A binder for this site on a DUF2383 domain-containing protein from Chitinophaga has to satisfy two kinds of chemistry at once. The target's helices expose aliphatic and aromatic side chains, which favor being covered by something oily. Close by lie charged groups, which are costly to take out of water unless they receive a polar partner. The structures and binding effects described here are all computed, and the predictions may be mistaken.

Target sequence: MQLNEKLLEALSDLVRINQDRVDGYKKAIELTEDTDLKALFQRMADESHTYIDQLNNVLLDGGGDVAQGSSVYGKLYRTWMNVKATFSGRDRQVLLSSCEYAEDATQRSYEEVLRSSTPMPYSVRELIANQKGALRGSHETVRTYRDLEKIPH

Starting binder sequence: MPYIELDDGAKMTAEDAERAIAAVENGDDSYENPNSGELLDFSYPSQRYLVLFMLRLLLKEIRAQ

Modelled complex:
Amino acid sequence: MQLNEKLLEALSDLVRINQDRVDGYKKAIELTEDTDLKALFQRMADESHTYIDQLNNVLLDGGGDVAQGSSVYGKLYRTWMNVKATFSGRDRQVLLSSCEYAEDATQRSYEEVLRSSTPMPYSVRELIANQKGALRGSHETVRTYRDLEKIPH
Amino acid sequence: MPYIELDDGAKMTAEDAERAIAAVENGDDSYENPNSGELLDFSYPSQRYLVLFMLRLLLKEIRAQ
């Protein structure tokens, strides 16, 4: 099926957002010694690897090319996360707060694509909506981990 | 001169961040650092808000040094 150019570009943006998410969680793994956080962050990266594969399959089937690479946002975000971790002495709550921010940005990116007036086959819309839904669950998990750190006892 | 080092080793001063912010606000598709030659490509409309927000956060961090 040949997809229109605006939809191909939107799908490529979602691939890049997921690559940014992979790279962001890999950086977060480097910034913590907590084994539970490393495991959580690895699962988050693995999730986005799956979405990248799914989105690139749609791109190829739709007459586009495989999208690759991270974005300028991802580079700036990882820089900022590293700075915040350094100034906080690699505080667990600070790191989780940075990750929660990125999860919110991911949600906004998916919502913007779904709100687009660009014609979209139902199967493509369903895929994007399903990924957004699963990512919302991941976002809630990160938020829960962060909020447990805010409870004094 | 205060700066933050990006993942690729490029240095971003407060002036670099200010120029990049102005480029985004002006509707430009990219900013090229005149000293390093690094290109920040924000031609993708869905990312411009996020890039702008991150640049402002980084500028704040640079100025706090």
């Amino acid at each position: 099926m040949q997809l229109n150019e605006k939809l191909l570009e939107a799908l490529s943006d979602l691939v890049r957002i997921n690559q940014d998410r992979v790279d962001g969680y890999k950086k977060a793994i480097e910034l913590t010694e907590d084994t539970d956080l490393k495991a959580l962050f690895q699962r988050m990266a693995d999730e986005s690897h799956t979405y990248i594969d799914q989105l690139n399959n749609v791109l190829l089937d739709g007459g586009g090319d495989v999208a690759q690479g991270s974005s300028v946002y991802g580079k700036l975000y990882r820089t900022w996360m590293n700075v915040k971790a350094t100034f906080s002495g690699r505080d667990r709550q600070v790191l989780l707060s940075s990750c929660e921010y990125a999860e919110d940005a991911t949600q906004r990116s998916y919502e913007e694509v779904l709100r687009s007036s660009t014609p979209m086959p139902y199967s493509v819309r369903e895929l994007i909506a399903n990924q957004k839904g699963a990512l919302r669950g991941s976002h809630e998990t990160v938020r829960t981990y962060r909020d447990l750190e805010k409870i004094p006892h | 001169m205060p700066y933050i080092e990006l993942d690729d080793g490029a240095k971003m001063t407060a002036e670099d961040a200010e120029r990049a912010i102005a480029a985004v606000e002006n509707g430009d598709d990219s900013y090229e650092n005149p000293n390093s030659g690094e290109l920040l490509d924000f031609s993708y409309p869905s990312q411009r808000y996020l890039v702008l927000f991150m640049l402002r956060l980084l500028l704040k961090e640079i100025r706090a040094q």

In the starting model, the binder's second helix lays L50, V51, F53, M54, L55, L57 and L58 across a hydrophobic patch that includes the target's V72, Y73, L76, W80 and Y101. The binder's strands and loops cover the margins, where its D7, D8 and E38 form salt bridges with the target's R78 and K75. Every mutation is in the binder, and each candidate is built from the best design so far and compared with it.

The first candidate, L6V+E38W+L58R, is predicted to impair binding severely. It cannot be placed reliably on the target, so only the old contacts offer clues. On the binder's strands, L6 lies against the target's K75 and T79, while E38 pairs with that same lysine. Helical L58 nestles among the target's L76, T79 and W80. Shortening a leucine, removing a salt bridge and putting charge into an oily patch could each be costly, and this candidate cannot separate them.

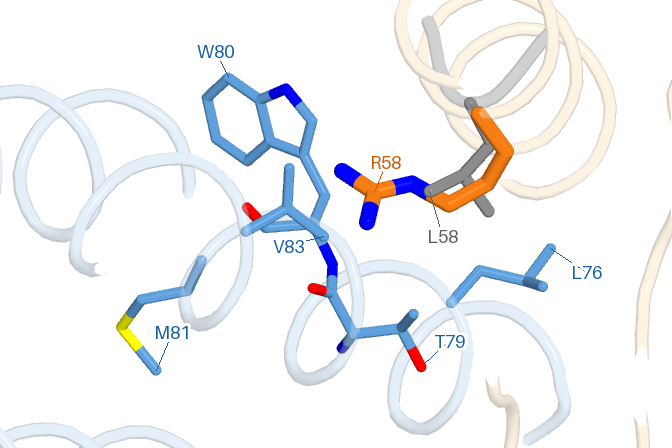
L58R is overlaid on the earlier pose near target L76, T79 and W80, with the old side chain gray, the new one orange and target residues blue. Dashes in these pictures mark polar contacts in a single prediction; some don't hold up in repeat predictions, and the text doesn't count them.

V51I is predicted to leave binding essentially unchanged. Isoleucine at this helical position touches the target's V72 and Y73 just as valine does, so the extra carbon seems to fit without adding anything useful. Elsewhere, binder Y44 loses contact with target D13. The starting design remains the best design so far.

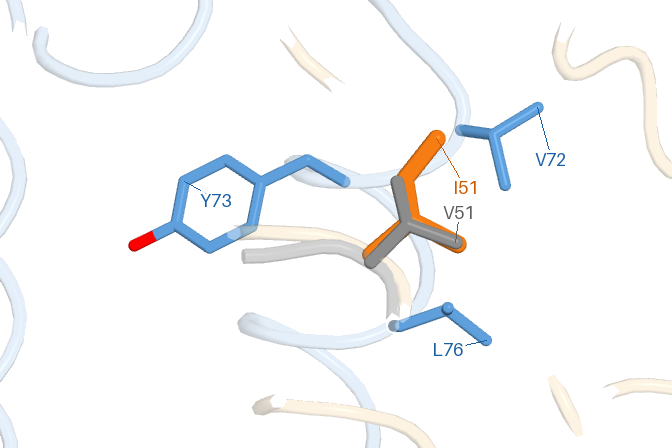
V51I is shown with target V72, Y73 and L76.

With L6N+L50Y+L55F, the prediction is that binding is greatly impaired. No dependable bound structure emerges. In the second helix, L50 normally meets the target's Y73 and A105, and L55 meets its L76. Rigid aromatic rings may crowd these spaces, while asparagine makes strand position 6 shorter and polar. Any of the three could be responsible, and none is kept.

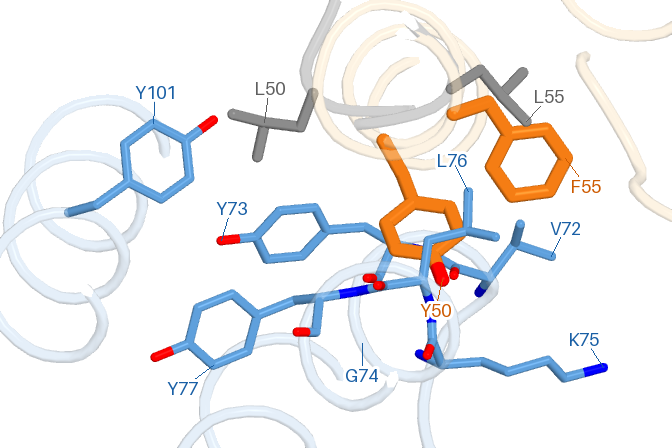
L50Y and L55F are superimposed on the earlier pose beside target Y73, L76 and Y101.

L6T+L40M+V51M is predicted to impair binding. Both methionines preserve the old contacts, with target V72 from strand position 40 and with V72 and Y73 from position 51. Threonine 6, however, no longer reaches the target's K75 and only grazes T79. Binder D7 gains interactions with the target's K27, R78 and T79, while binder Y44 lets go of D13. Lost nonpolar coverage at position 6 is a plausible cause, though the flexible methionines may contribute. The candidate is dropped.

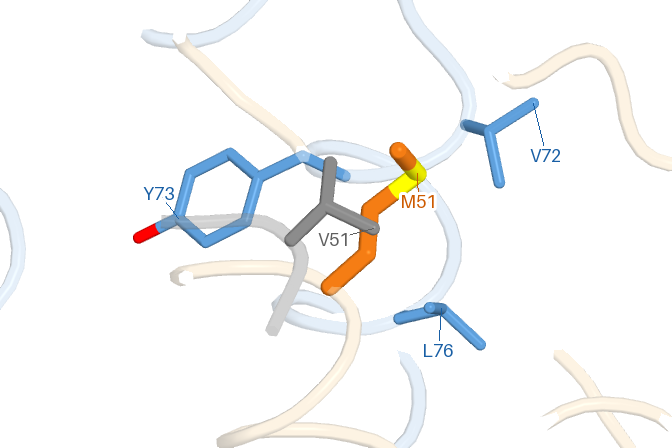
V51M appears alongside target V72, Y73 and L76.

Q47L is predicted to improve binding. The glutamine, early in the second helix, only brushes the target's R16, I17 and S71, whereas leucine settles against I17. The likely benefit is that a hydrocarbon side chain now covers a hydrophobic residue that the amide left largely unused. The gain comes even though binder Y44 loses its contact with target D13. Q47L is carried forward as the best design so far.

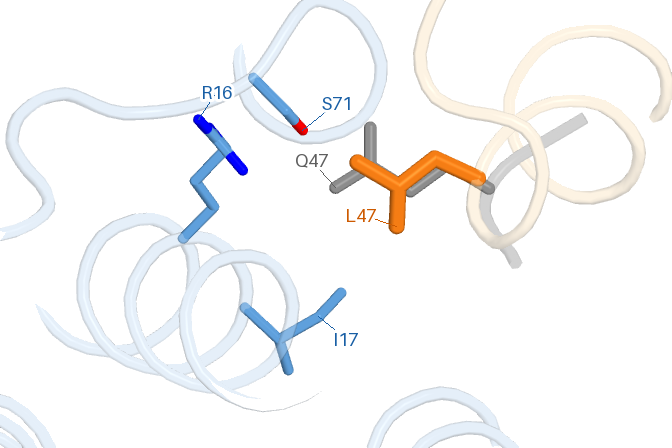
Q47L is shown among target R16, I17 and S71.

For E5A+L50Q+L55M+L57A, the mutations are predicted to impair binding sharply. Strand position 5 has only a marginal contact with target T79 before and after, and M55 still meets target L76. The clearer changes are that Q50 keeps the target's Y73 but loses A105, and A57 hardly reaches the W80 ring that leucine covered. Thinning the helix's hydrophobic face probably explains the loss, although no mutation is isolated. All four are discarded.

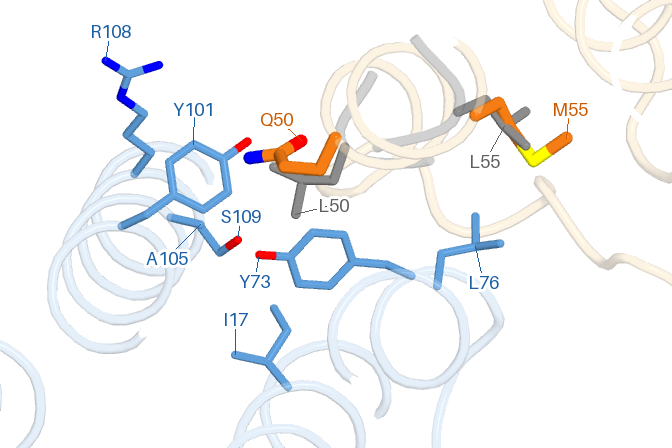
L50Q and L55M are drawn with target Y73, L76, Y101 and A105.

L40R on its own is predicted to impair binding heavily. The strand leucine rests on target V72, which arginine scarcely contacts. The interface also rearranges: binder L39 and F42 take up V72, binder Y44 trades the target's R16 for D13, and the salt bridges from binder E38 and E61 to target K75 and K84 disappear. A positive charge seems poorly suited to a spot facing valine, on a surface that also carries K75. Leucine stays.

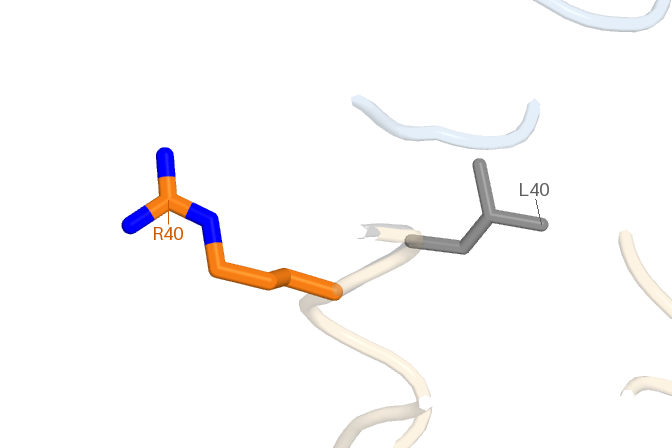
L40R is shown with the old binder laid onto the new pose and no target residue near enough to draw.

The candidate E5Q+L6I+L40W+L57I is predicted to improve binding. Tryptophan 40 keeps target V72 and extends to L76, which suggests that this position accepts bulk when it is hydrophobic. Isoleucine 57 still covers target W80, I6 holds target K75 while easing away from T79, and Q5 remains peripheral. Binder E61 loses its salt bridge to target K84.

Meanwhile, binder D7 gains a salt bridge to the target's K27, closer contact with R78 and a backbone hydrogen bond with T79. Those also appear with L6T+L40M+V51M, so they do not guarantee a gain. Credit belongs to the four mutations as a group, and all enter the best design so far.

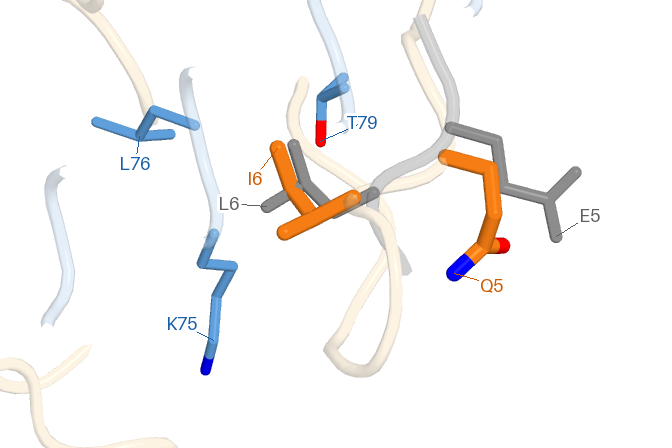
L6I and E5Q are shown near target K75, L76 and T79.

D7S+S43A+Y44D+F53H is predicted to impair binding drastically. The model finds no convincing placement for it. Serine cannot reproduce the salt bridges from binder D7 to the target's K27 and R78. Aspartate at loop position 44 removes a ring that lies against target R16 and hydrogen-bonds to it, and histidine offers target Y101 a more polar neighbor than helical F53. Binder S43, also in a loop, has no lasting contact to lose. With several interactions disturbed together, the cause stays open and the set is rejected.

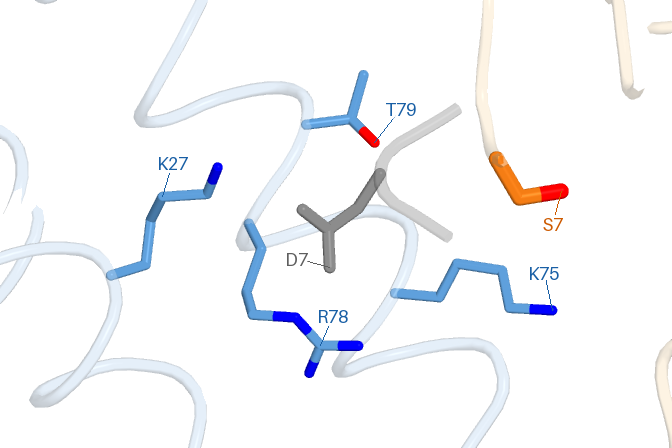
D7S is overlaid on the earlier pose among target K27, K75, R78 and T79.

Together, I4L+P45N+L47Y are predicted to improve binding. Tyrosine 47 retains leucine's contact with target I17, spreads onto R16 and S71, and hydrogen-bonds to the target backbone at D13 and I17. A ring tipped with a hydroxyl appears well matched to this partly oily, partly polar spot. At the start of the same helix, N45 exchanges proline's contact with target E9 for a hydrogen bond to D13.

On the first strand, L4 makes firm contact with target V83, which isoleucine only skims, and binder D8 in the following loop gains a backbone hydrogen bond with target K75. Each mutation has a plausible contribution, but none is tested alone. All three join the best design so far.

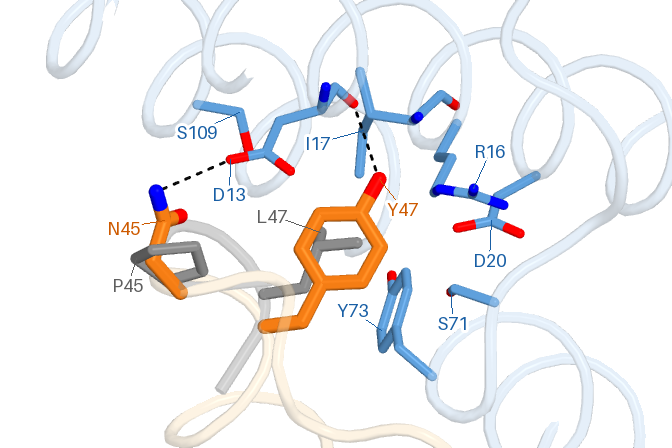
L47Y and P45N are drawn with target D13, R16, I17 and S71.

Binding is predicted to be badly impaired by D7N+D8K+E38Y+L50P. The bound arrangement becomes uncertain. Three binder acids that lie by the target's basic K27, K75 and R78 are neutralized or reversed in charge. Proline also replaces the leucine facing target Y73 and A105, and its missing amide hydrogen may disrupt the helix. Either the electrostatics or the fold could be at fault, and nothing is retained.

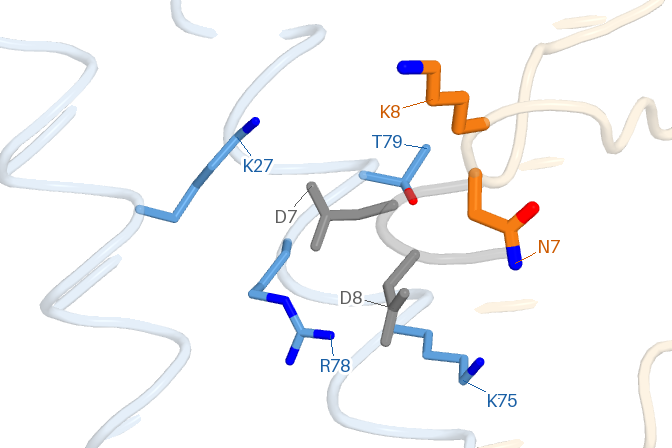
D7N and D8K are superimposed on the earlier pose near target K27, K75 and R78.

The single mutation G9W is predicted to impair binding strongly. Glycine 9, in the second strand, has only a faint contact with target K75, yet the tryptophan variant has no trustworthy bound structure. The old contacts do not explain so large an effect. There may be no room for a ring, or the binder may need backbone angles that glycine adopts most easily. Glycine is kept.

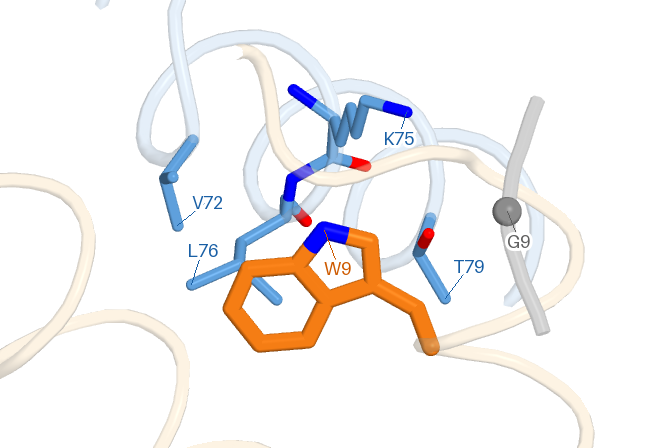
G9W is overlaid on the earlier pose beside target V72, K75, L76 and T79.

Y44W is predicted to impair binding substantially. The loop tyrosine lies against the target's D13 and R16 and hydrogen-bonds to the arginine. Tryptophan keeps D13 and reaches target S109, but gives up R16 entirely. Loss of the arginine interaction is the likeliest explanation, since the larger ring sits differently and lacks the hydroxyl. One aromatic residue cannot always substitute for another, and tyrosine stays.

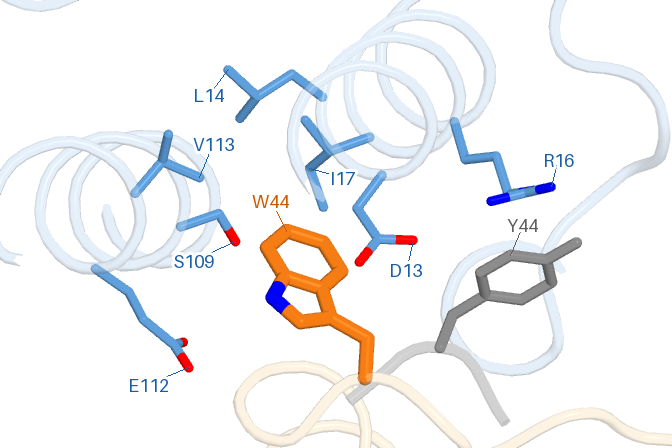
Y44W is shown with target D13, R16 and S109.

G9Y+V51I+L55M is predicted to impair binding by a wide margin. Its position on the target is unresolved. In earlier candidates, V51I is neutral and keeps the target's V72 and Y73, and M55 keeps target L76, albeit in an unfavorable combination. Given the result for G9W, the ring replacing glycine near target K75 is the leading suspect. The candidate is set aside.

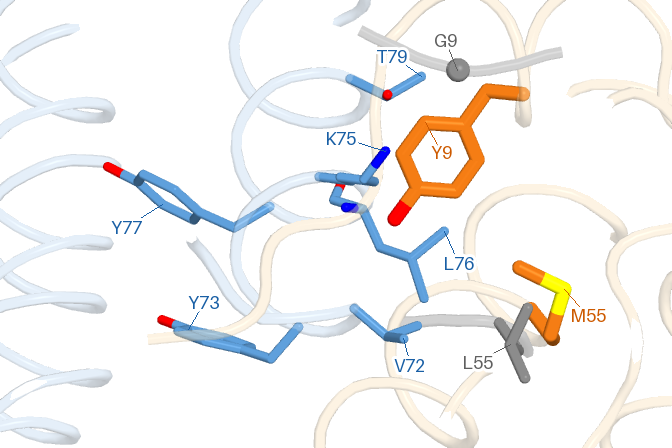
G9Y and L55M are laid onto the earlier pose near target V72, K75, L76 and T79.

E38M+N45L+L55R is predicted to impair binding severely. No reliable complex is obtained. Methionine cannot form the salt bridge from binder E38 to target K75, and a leucine side chain cannot supply N45's hydrogen bond to target D13. Arginine 55 brings charge to the target's hydrophobic L76. Each mutation mismatches its old partner, so blame cannot be assigned, and none is adopted.

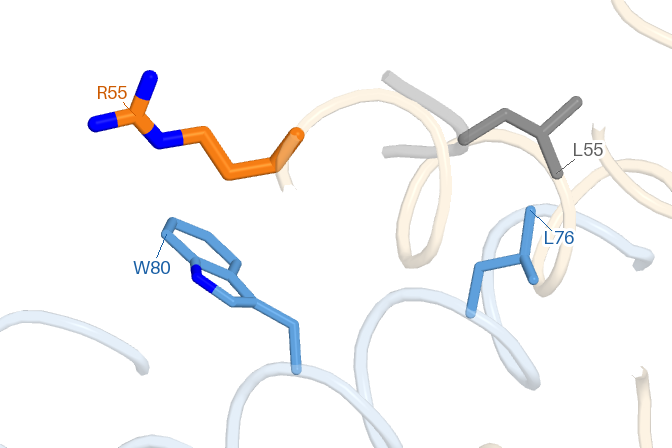
L55R is overlaid on the earlier pose with target L76 and W80.

F42L is predicted to make no appreciable difference to binding. The loop phenylalanine touches target V72, while leucine has no persistent partner. Binder D8 gains a salt bridge with target R78, and binder Y44 loses target D13. These shifts may cancel, or the contact may be dispensable because binder W40 and V51 also cover V72. Phenylalanine is retained.

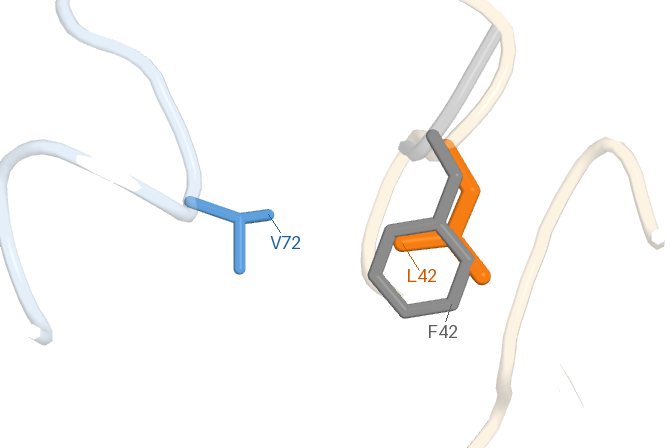
F42L is shown with target V72.

The best design overall is therefore the one produced by I4L+P45N+L47Y. Relative to the start it carries I4L+E5Q+L6I+L40W+P45N+Q47Y+L57I, and it is predicted to bind far better, with a confidently modelled interface. In this model, binder I6 touches both K75 and T79 of the target, and W40's firm contact is with V72.

Final binder sequence: MPYLQIDDGAKMTAEDAERAIAAVENGDDSYENPNSGELWDFSYNSYRYLVLFMLRILLKEIRAQ

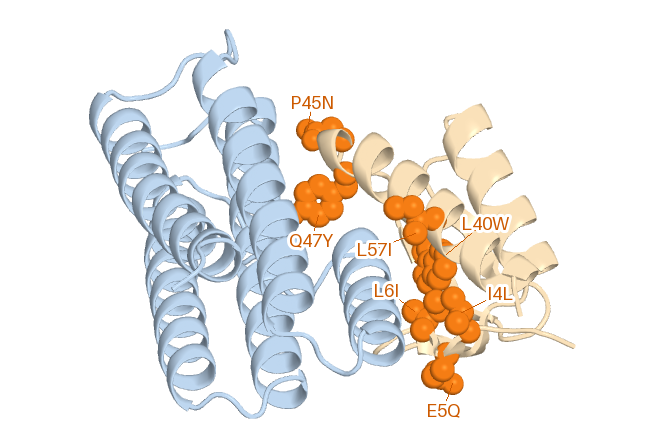
The whole final complex shows the target in pale blue and the binder in pale orange, with side chains that differ from the start as orange spheres.

The predictions favor a binder that keeps a continuous hydrophobic helical face against the target's V72, Y73, L76, W80 and Y101. Binder L50, V51, F53, M54, L55, I57 and L58 provide it, with the unmutated M54 at its center. Nonpolar side chains at strand positions 4, 6 and 40 extend that coverage, and position 40 accommodates tryptophan. Position 47 favors a side chain that covers target I17, either leucine or a tyrosine that also reaches the backbone.

At the edges, the favored design sets acidic D7 and E38 against the target's K27, R78 and K75, Y44 against its R16, and N45 against its D13. The clearest things to avoid, each predicted to impair binding on its own, are arginine at binder position 40 and tryptophan at 9 or 44. Less certainly, because the evidence comes from combined mutations, the predictions also disfavor removing the edge acids, shrinking position 6, and putting charge, polar groups, proline or extra rings into the helix's hydrophobic face.